# Editing a nanobody against an iron-sulfur cluster biosynthesis protein

The site on this iron-sulfur cluster biosynthesis protein from Actinoalloteichus mixes greasy side chains and exposed strand backbone with many acidic groups. A binder has to cover the nonpolar surface without stranding charges or hydrogen-bonding groups away from water.

The target sequence, which may be one domain of the protein: MLAVTDAAAEAINDLRNAEGQPDTSGLRFDVDSENEEGAALAVSLCSEPDQEDQVVGSGPGARVFLSPGAVDYLRDKVLDVQPDEDGEMAFALLDQQT

The starting nanobody: QVQLQESGGGLEQPGGSLRLSCATSGVLDNIKSLGWYRQAPGKQRELVATFIERRYKLYADFVEGRFTISRDNAKNTVYLQMNGLRPEDTAVYYCHAFVYDPDEGADFPYWGQGTQVTVSS

Backbone model:
Amino acid sequence: MLAVTDAAAEAINDLRNAEGQPDTSGLRFDVDSENEEGAALAVSLCSEPDQEDQVVGSGPGARVFLSPGAVDYLRDKVLDVQPDEDGEMAFALLDQQT
Amino acid sequence: QVQLQESGGGLEQPGGSLRLSCATSGVLDNIKSLGWYRQAPGKQRELVATFIERRYKLYADFVEGRFTISRDNAKNTVYLQMNGLRPEDTAVYYCHAFVYDPDEGADFPYWGQGTQVTVSS
């Protein structure tokens, strides 16, 4: 299952607030299985999860929504936050050490 | 309704740098994400880096701080600065947008044609 660090949860809250989205909003990951060249991970800010989504995260303001395909695609990953070369905080998907 | 055109690919040496550009045109009002994916021969297409909404960024694990996504809103262009290139970065790089269509009430993906990046071994 995707792990979400406290820093990433805080950044999702900041994203939601900056975009003026309701407290139910979360970062949604979806796998686009319609792509004949393989799975493509899609990401967007959504106001609520889809019916079959799994919800990951702590509390009402720090939620990640995973489509069934995204659950499998991200099972060995961690969602974290790191500064990029521009000095801006960015989300990063990292491998879980197994 | 959205057109994406990649450029900037080419051949580089390990440790080298390339800057990819994705020019966007068409109806750009409702872009929910805009960024880069890649597909190496025999592999599935995978996320490299993308903007979420207009300014929040997400990087894949293999980027390891080597790539930086940026944008120039005046030119409607998104860039991928690729430093520290490795042979395993060899792939076709695609620009991708996920766009909300209010008439359909749904999000739709748009892809560019791709630009080849080759890093010699």
């Amino acid at each position: 299952m995707l792990a979400v660090t406290d820093a990433a949860a805080e950044a999702i809250n900041d994203l939601r607030n900056a975009e003026g989205q309701p407290d139910t909003s979360g970062l949604r990951f979806d796998v686009d299985s319609e792509n004949e060249e393989g799975a493509a991970l899609a990401v967007s800010l959504c106001s609520e999860p889809d019916q079959e989504d799994q919800v990951v995260g702590s509390g009402p303001g720090a939620r990640v929504f995973l489509s069934p395909g995204a659950v499998d695609y991200l099972r060995d990953k961690v969602l974290d936050v790191q500064p990029d070369e521009d000095g801006e905080m960015a989300f990063a998907l990292l491998d879980q050490q197994t | 309704q959205v057109q994406l055109q990649e450029s900037g690919g080419g051949l580089e040496q390990p440790g080298g740098s390339l800057r990819l550009s994705c020019a966007t045109s068409g109806v750009l009002d409702n872009i929910k994400s805009l960024g880069w994916y890649r597909q190496a021969p025999g592999k599935q297409r995978e996320l490299v880096a993308t903007f979420i909404e207009r300014r929040y960024k997400l990087y894949a694990d293999f980027v390891e701080g080597r790539f930086t996504i940026s944008r120039d809103n005046a030119k409607n262009t998104v860039y991928l600065q690729m430093n520290g290139l490795r042979p395993e970065d060899t792939a076709v790089y695609y620009c991708h947008a996920f766009v909300y269509d209010p008439d359909e009430g749904a999000d739709f993906p748009y892809w560019g044609q791709g630009t080849q990046v080759t890093v010699s071994s």

Numbering runs sequentially along each chain and follows no antibody scheme. All structures and outcomes here are computed predictions, not measurements. Each variant is made from the working design, the best so far, and compared with it. Edits always name binder residues.

## K57W

Problem: What happens when tryptophan replaces this CDR2 lysine?

Solution: The variant is a much poorer predicted binder and is dropped. Binder K57 forms salt bridges with target D84, D86 and E88, and its backbone pairs with target F91. With tryptophan, no reliable binding arrangement emerges. A bulky, neutral ring probably suits this acidic cluster badly.

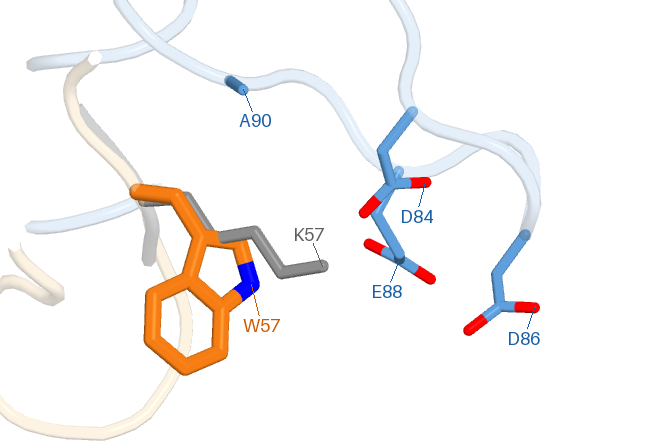
K57W beside target D84, D86, E88 and A90, with the old side chain gray, the new one orange and target residues blue. Here and below, any dashes link polar atoms that lie close in one sampled model; some don't hold up in repeat predictions, and the text doesn't count them.

## E53F+F98Q

Problem: How does adding a ring in CDR2 while removing one from CDR3 fare?

Solution: The pair is predicted to destabilize the complex and is discarded. Binder F53 rests against target E19 and L45 as the glutamate did, without its like charge near E19. Binder position 98 trades a faint touch on target S44 for one on A42. Relieving the apparent repulsion is not enough, though either edit could cause the loss.

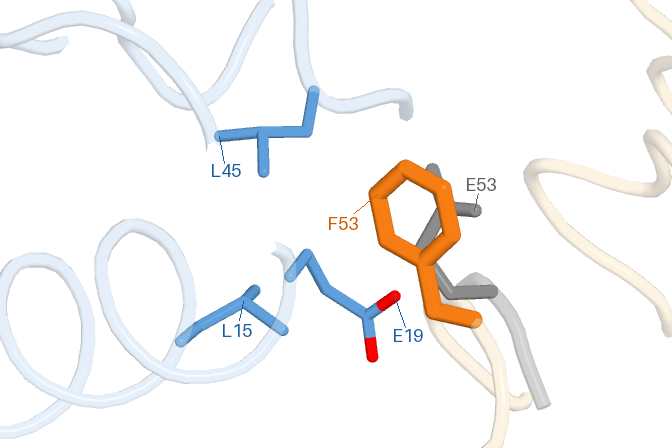
E53F with target L15, E19 and L45.

## Y56R+Y59E

Problem: What follows when two CDR2 tyrosines become charged residues?

Solution: Predicted binding is about the same, so the working design stays. Binder Y56 contacts target L15, while arginine also reaches A11 and F91 and hydrogen-bonds to the M89 backbone. Binder E59 loses the tyrosine's contacts with target D84, A90 and L93, keeping only backbone pairing with F91. Gains at one position may offset losses at the other.

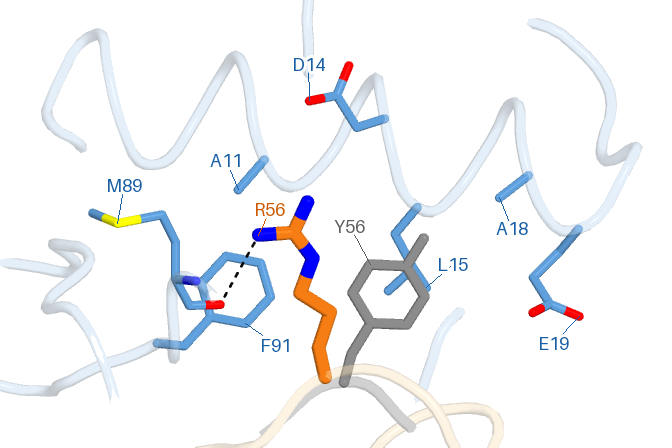
Y56R among target A11, L15, M89 and F91.

## I52V+Y59H

Problem: What do two smaller side chains do in CDR2?

Solution: They make a poorer predicted binder and are not kept. Binder I52 touches target L27, V43 and S44, but valine reaches only V43. Binder H59 preserves the backbone pairing yet loses target D84 and A90. Salt bridges from binder K57 and D61 also disappear. Both edits thin the packing, so both may contribute.

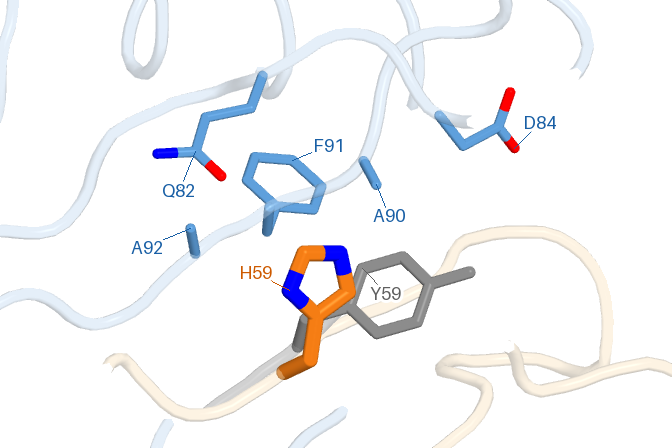
Y59H near target D84, A90 and F91.

## K32T+L58K

Problem: What if CDR1 loses a lysine and CDR2 gains one?

Solution: A large destabilization is predicted, and the pair is dropped. Binder K32 only grazes target S44 and L45, whereas binder L58 nestles among target F29, V43, F91 and A92. The variant has no dependable docked structure. Burying a charge in that greasy pocket is the likelier cause, although the edits are not separated.

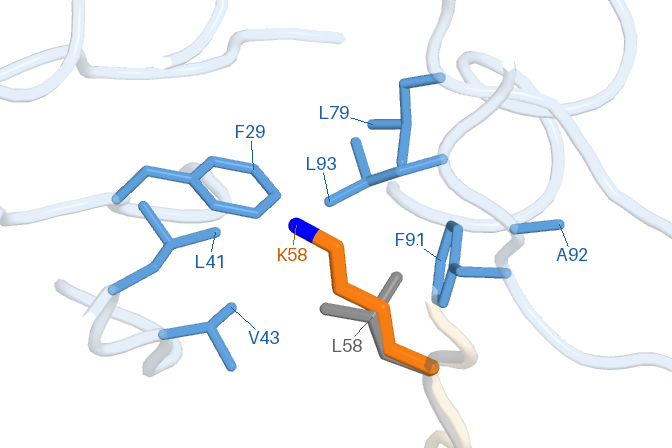
L58K, with the two designs superposed, among target F29, V43, F91 and A92.

## Y59F

Problem: What is this CDR2 tyrosine's hydroxyl worth?

Solution: Removing it leaves predicted stability essentially unchanged, and tyrosine stays. Binder F59 loses target D84 but keeps the packing against A90 and the backbone bonds to F91 and L93. Binder K57 also loses its bridges to target D86 and E88. Neither these nor the hydroxyl's hydrogen bond to D84 appear essential.

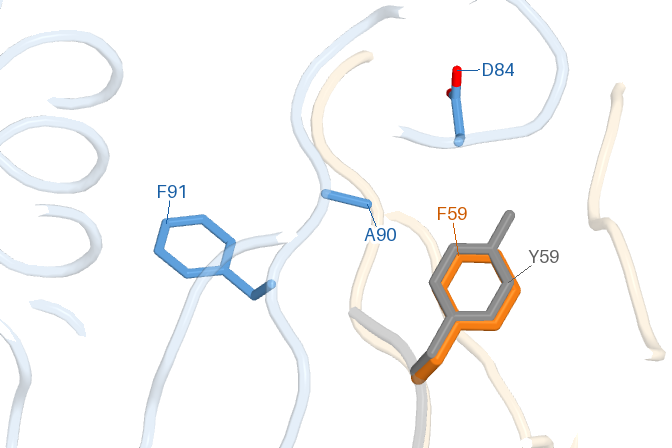
Y59F beside target D84, A90 and F91.

## D103P

Problem: How does proline fare in place of a CDR3 aspartate?

Solution: This is a better predicted binder and becomes the working design. Neither residue makes lasting contact with the target, and binder L58 actually loses packing against target V43 and A92, so contacts do not explain the gain. Proline may stiffen the loop, or shedding a negative charge may help near an acidic target.

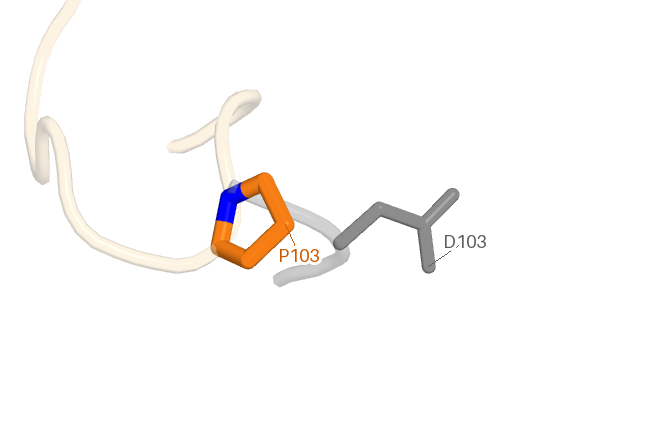
D103P, with the two designs superposed and no target residue near enough to draw.

## I52V+F98G

Problem: What comes of trimming side chains in both CDR2 and CDR3?

Solution: The complex is predicted to be strongly destabilized, and both edits are discarded. Binder V52 keeps target V43 but loses L27 and F91. Glycine removes binder F98's light touch on target S44 and may loosen CDR3. Valine again looks too short, but its share of the loss is unknown.

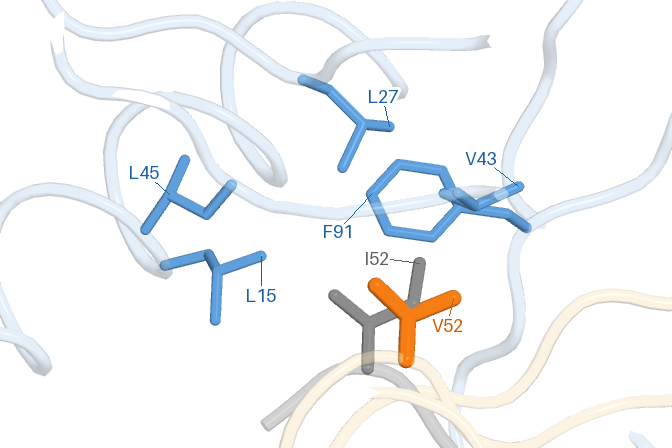
I52V among target L15, L27, V43 and F91.

## R54L

Problem: What does exchanging a CDR2 arginine for leucine do?

Solution: It gives a poorer predicted binder, so arginine stays. Neither side chain steadily touches the target. Nearby, binder K57 loses target E88 and A90, and binder L58 trades target F29 for A92. The effect seems indirect, perhaps through loop shape or lost positive charge.

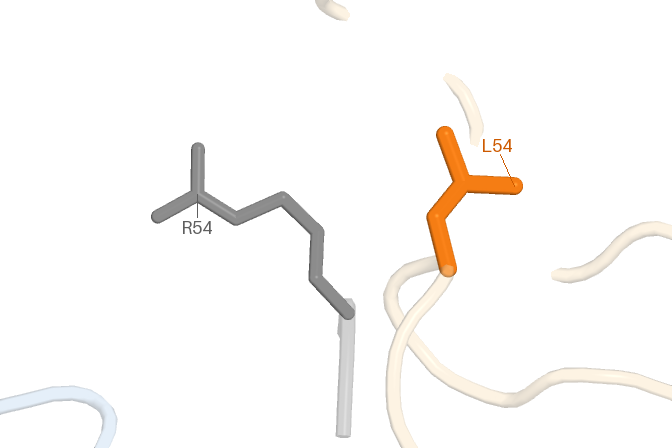
R54L, with no target residue near enough to draw.

## S33T

Problem: What does an extra methyl group do in CDR1?

Solution: The edit is predicted to destabilize the complex and is dropped. Binder S33 just brushes target V43, threonine presses against it, and binder F98 gains contact with target A42. These contacts do not account for the loss, and they show that more packing need not mean a better design.

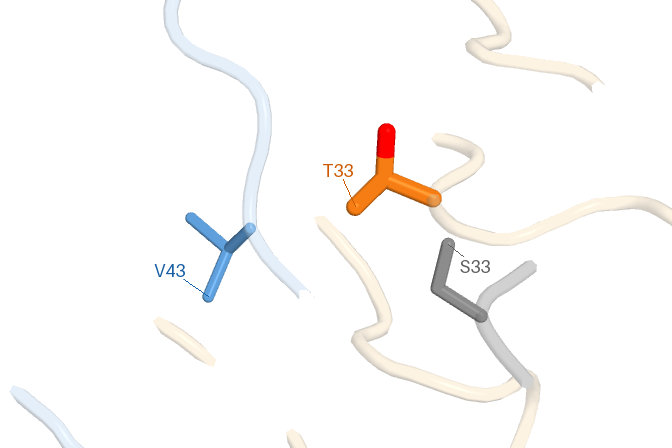
S33T beside target V43.

## Y56M

Problem: How does methionine compare with this CDR2 tyrosine?

Solution: Methionine is predicted to stabilize the complex and joins D103P in the working design. Binder Y56 lies against target L15 and F91, and methionine keeps both while adding M89 and A90. Binder R55 gains target L15, and binder L58 regains target V43. A flexible nonpolar chain probably fits between helix and strand better than a rigid ring.

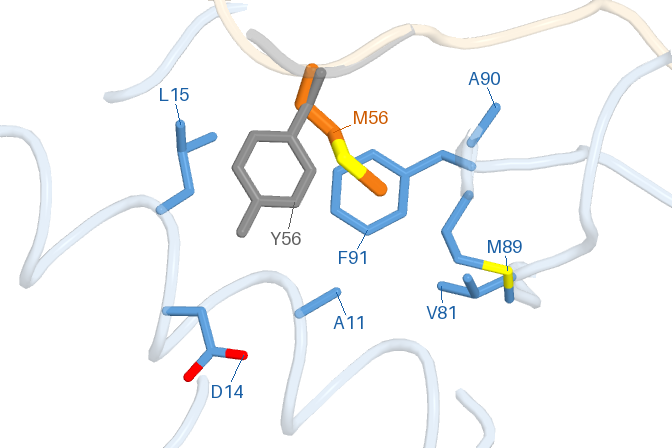
Y56M among target L15, M89, A90 and F91.

## K32A+T50D

Problem: What results from removing a CDR1 lysine and adding a CDR2 aspartate?

Solution: The result is a poorer predicted binder, which is set aside. In the working design, binder K32 hydrogen-bonds to the target L45 backbone, while alanine keeps only the contact with S44. Binder D50, like the threonine, skims target V43, now placing a charge beside a nonpolar group. Either change could be costly.

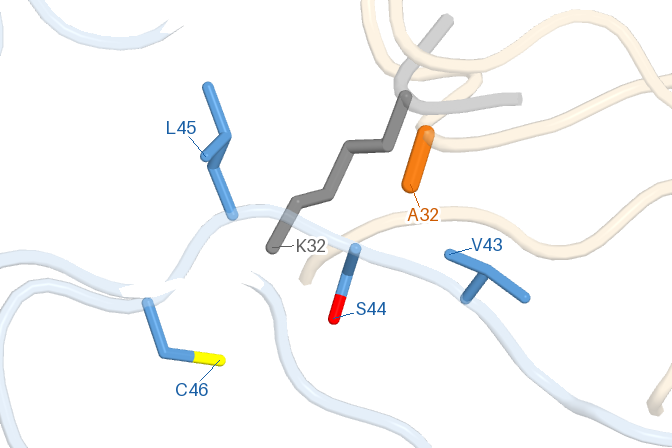
K32A near target V43, S44, L45 and C46.

## T50S+Y59D

Problem: How do serine and aspartate fare together in CDR2?

Solution: Predicted binding is far poorer, and neither is kept. The nanobody docks differently. Binder S50 loses the slight contact with target V43, and binder D59 abandons target D84, A90, F91 and L93, merely grazing L15. A short acid may be repelled by target D84, though T50S could contribute.

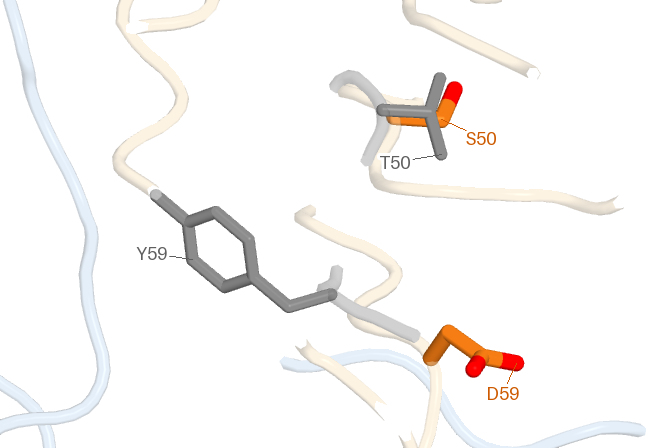
T50S+Y59D, with the two designs superposed and no target residue near enough to draw.

## N30R

Problem: What does an added arginine do in CDR1?

Solution: It is neutral for predicted stability and is not adopted. Binder position 30 has no persistent target contact before or after. Extra positive charge evidently does not help everywhere, even against an acidic protein.

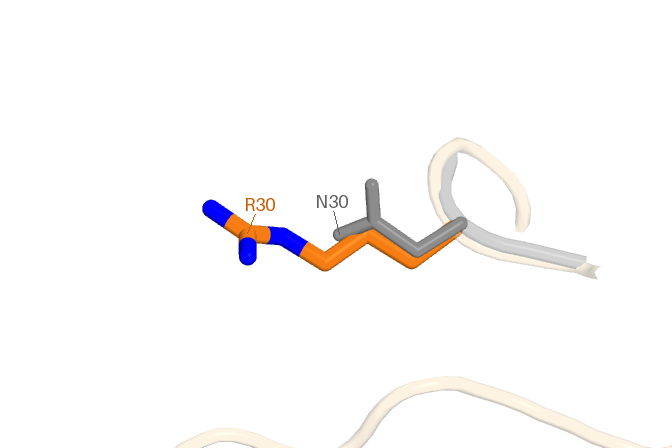
N30R, with no target residue near enough to draw.

## Y59V

Problem: What happens when valine takes this CDR2 tyrosine's place?

Solution: The variant is a much poorer predicted binder and is discarded. Binder V59 loses target D84 and A90 and the backbone bond to L93, retaining the one to F91. Binder K57 loses target D86 and E88, but that also happens harmlessly with Y59F. The missing ring and reduced strand pairing are the likelier causes.

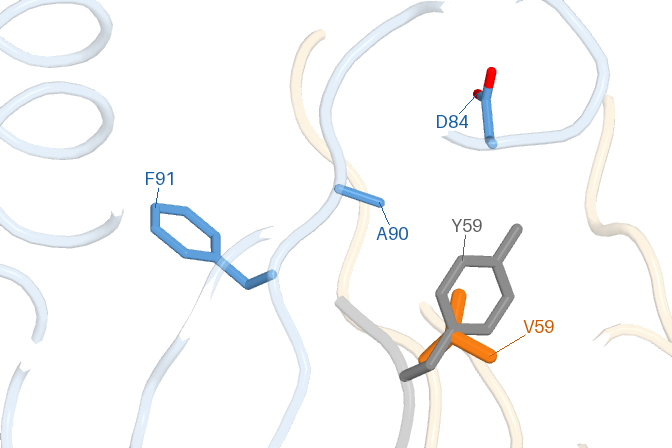
Y59V beside target D84, A90 and F91.

## F98L+E104A

Problem: What do leucine and alanine bring to CDR3?

Solution: Together they are predicted to stabilize the complex, and both enter the working design. Binder L98 lightly touches target S44, where the phenylalanine no longer has a steady contact. Binder position 104 makes none either way. So small a change explains little. Removing another acid may help, but neither edit can be credited alone.

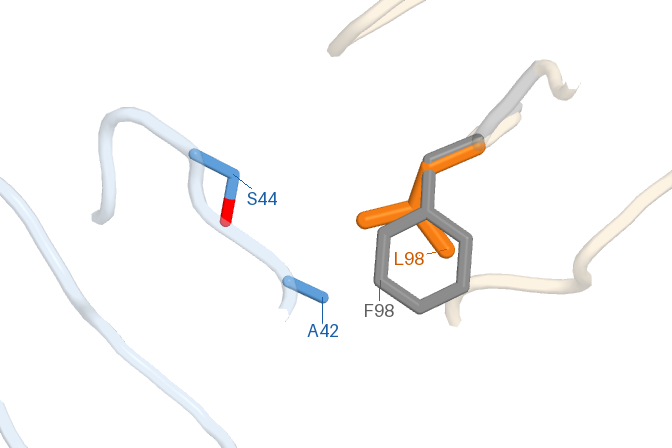
F98L near target A42 and S44.

## I52Y+L58Y

Problem: How do two tyrosines fare in place of aliphatic CDR2 residues?

Solution: They are predicted to destabilize the complex severely and are dropped. Binder I52 fits among target L15, L27, V43, S44 and F91, and binder L58 meets target F29, V43 and F91. With tyrosines, no trustworthy arrangement is found. One or both rings probably overfill this nonpolar space.

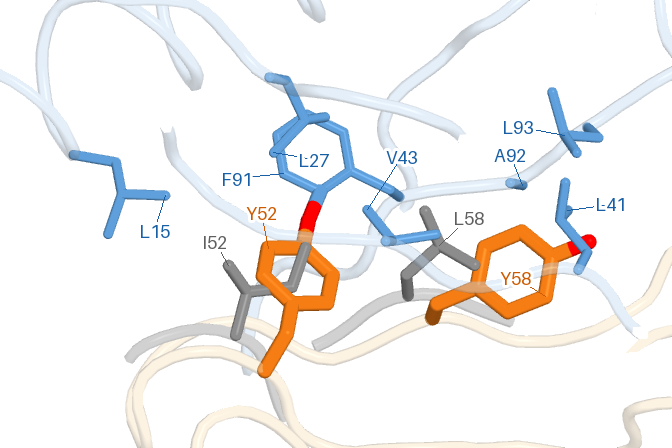
I52Y+L58Y among target L15, L27, V43 and F91.

## Y59H

Problem: What does histidine do here as the sole edit?

Solution: It makes a poorer predicted binder, so tyrosine remains. Binder H59 keeps backbone pairing with target F91 but loses D84, A90 and L93. Since phenylalanine is tolerated, the smaller, more polar ring seems to support this stretch less well.

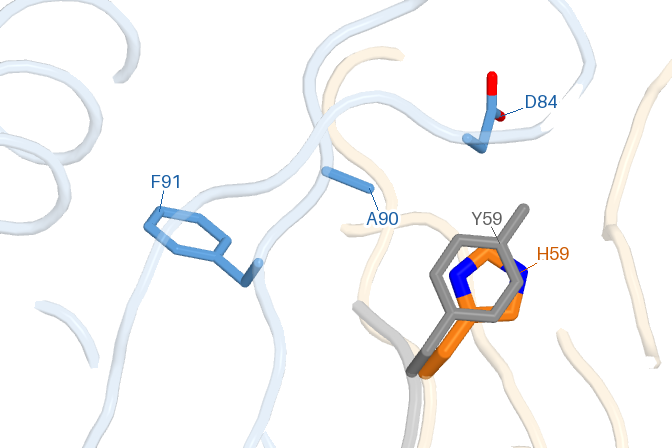
Y59H beside target D84, A90 and F91.

## L58I

Problem: How does leucine's isomer compare in CDR2?

Solution: Predicted binding is about level, and leucine stays. Binder I58 keeps target F29 and F91 and exchanges V43 for L93. The pocket appears to accept either branching pattern at this size.

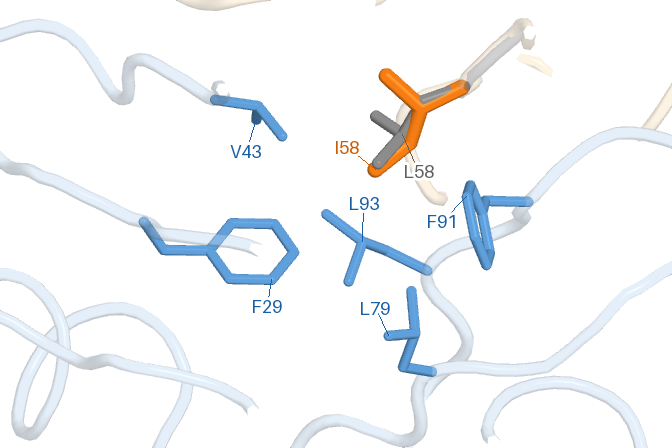
L58I among target F29, V43, F91 and L93.

## The final design and what the target favors

The best design carries Y56M+F98L+D103P+E104A. It is a far better predicted binder than the start, with a confidently modelled interface.

Its sequence: QVQLQESGGGLEQPGGSLRLSCATSGVLDNIKSLGWYRQAPGKQRELVATFIERRMKLYADFVEGRFTISRDNAKNTVYLQMNGLRPEDTAVYYCHALVYDPPAGADFPYWGQGTQVTVSS

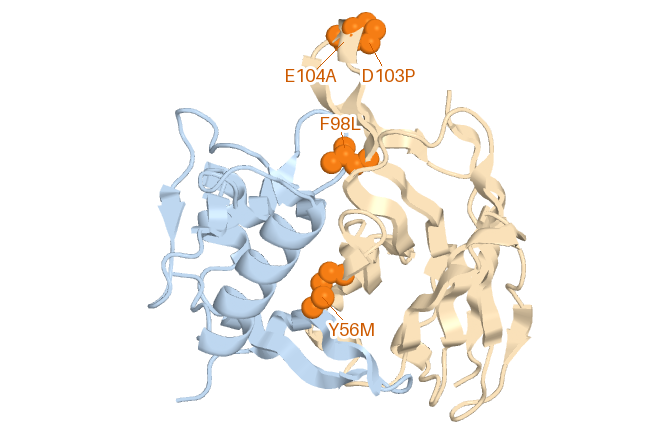
The whole final complex, with the target pale blue, the binder pale orange and side chains that differ from the start as orange spheres.

The predictions favor an interface carried by CDR2 and the adjoining framework, with binder K57, Y59 and D61 pairing their backbones with target F91 and L93. The nonpolar surface around target L15, L27, F29, V43 and F91 suits medium-sized greasy side chains on the binder: isoleucine at 52, methionine at 56, and leucine or isoleucine at 58. Binder position 57 favors lysine, facing target D84, D86 and E88. Position 59 favors tyrosine or phenylalanine, with glutamate tolerated in the company of Y56R.

Away from this core, the predictions favor keeping binder S33 and R54, and a less acidic CDR3 with P103 and the L98 and A104 pair, although contacts do not explain why. They argue against tryptophan at 57 and valine or histidine at 59. On the less certain evidence of paired edits, they also argue against aspartate at 59, valine at 52, lysine at 58, and tyrosines at both 52 and 58.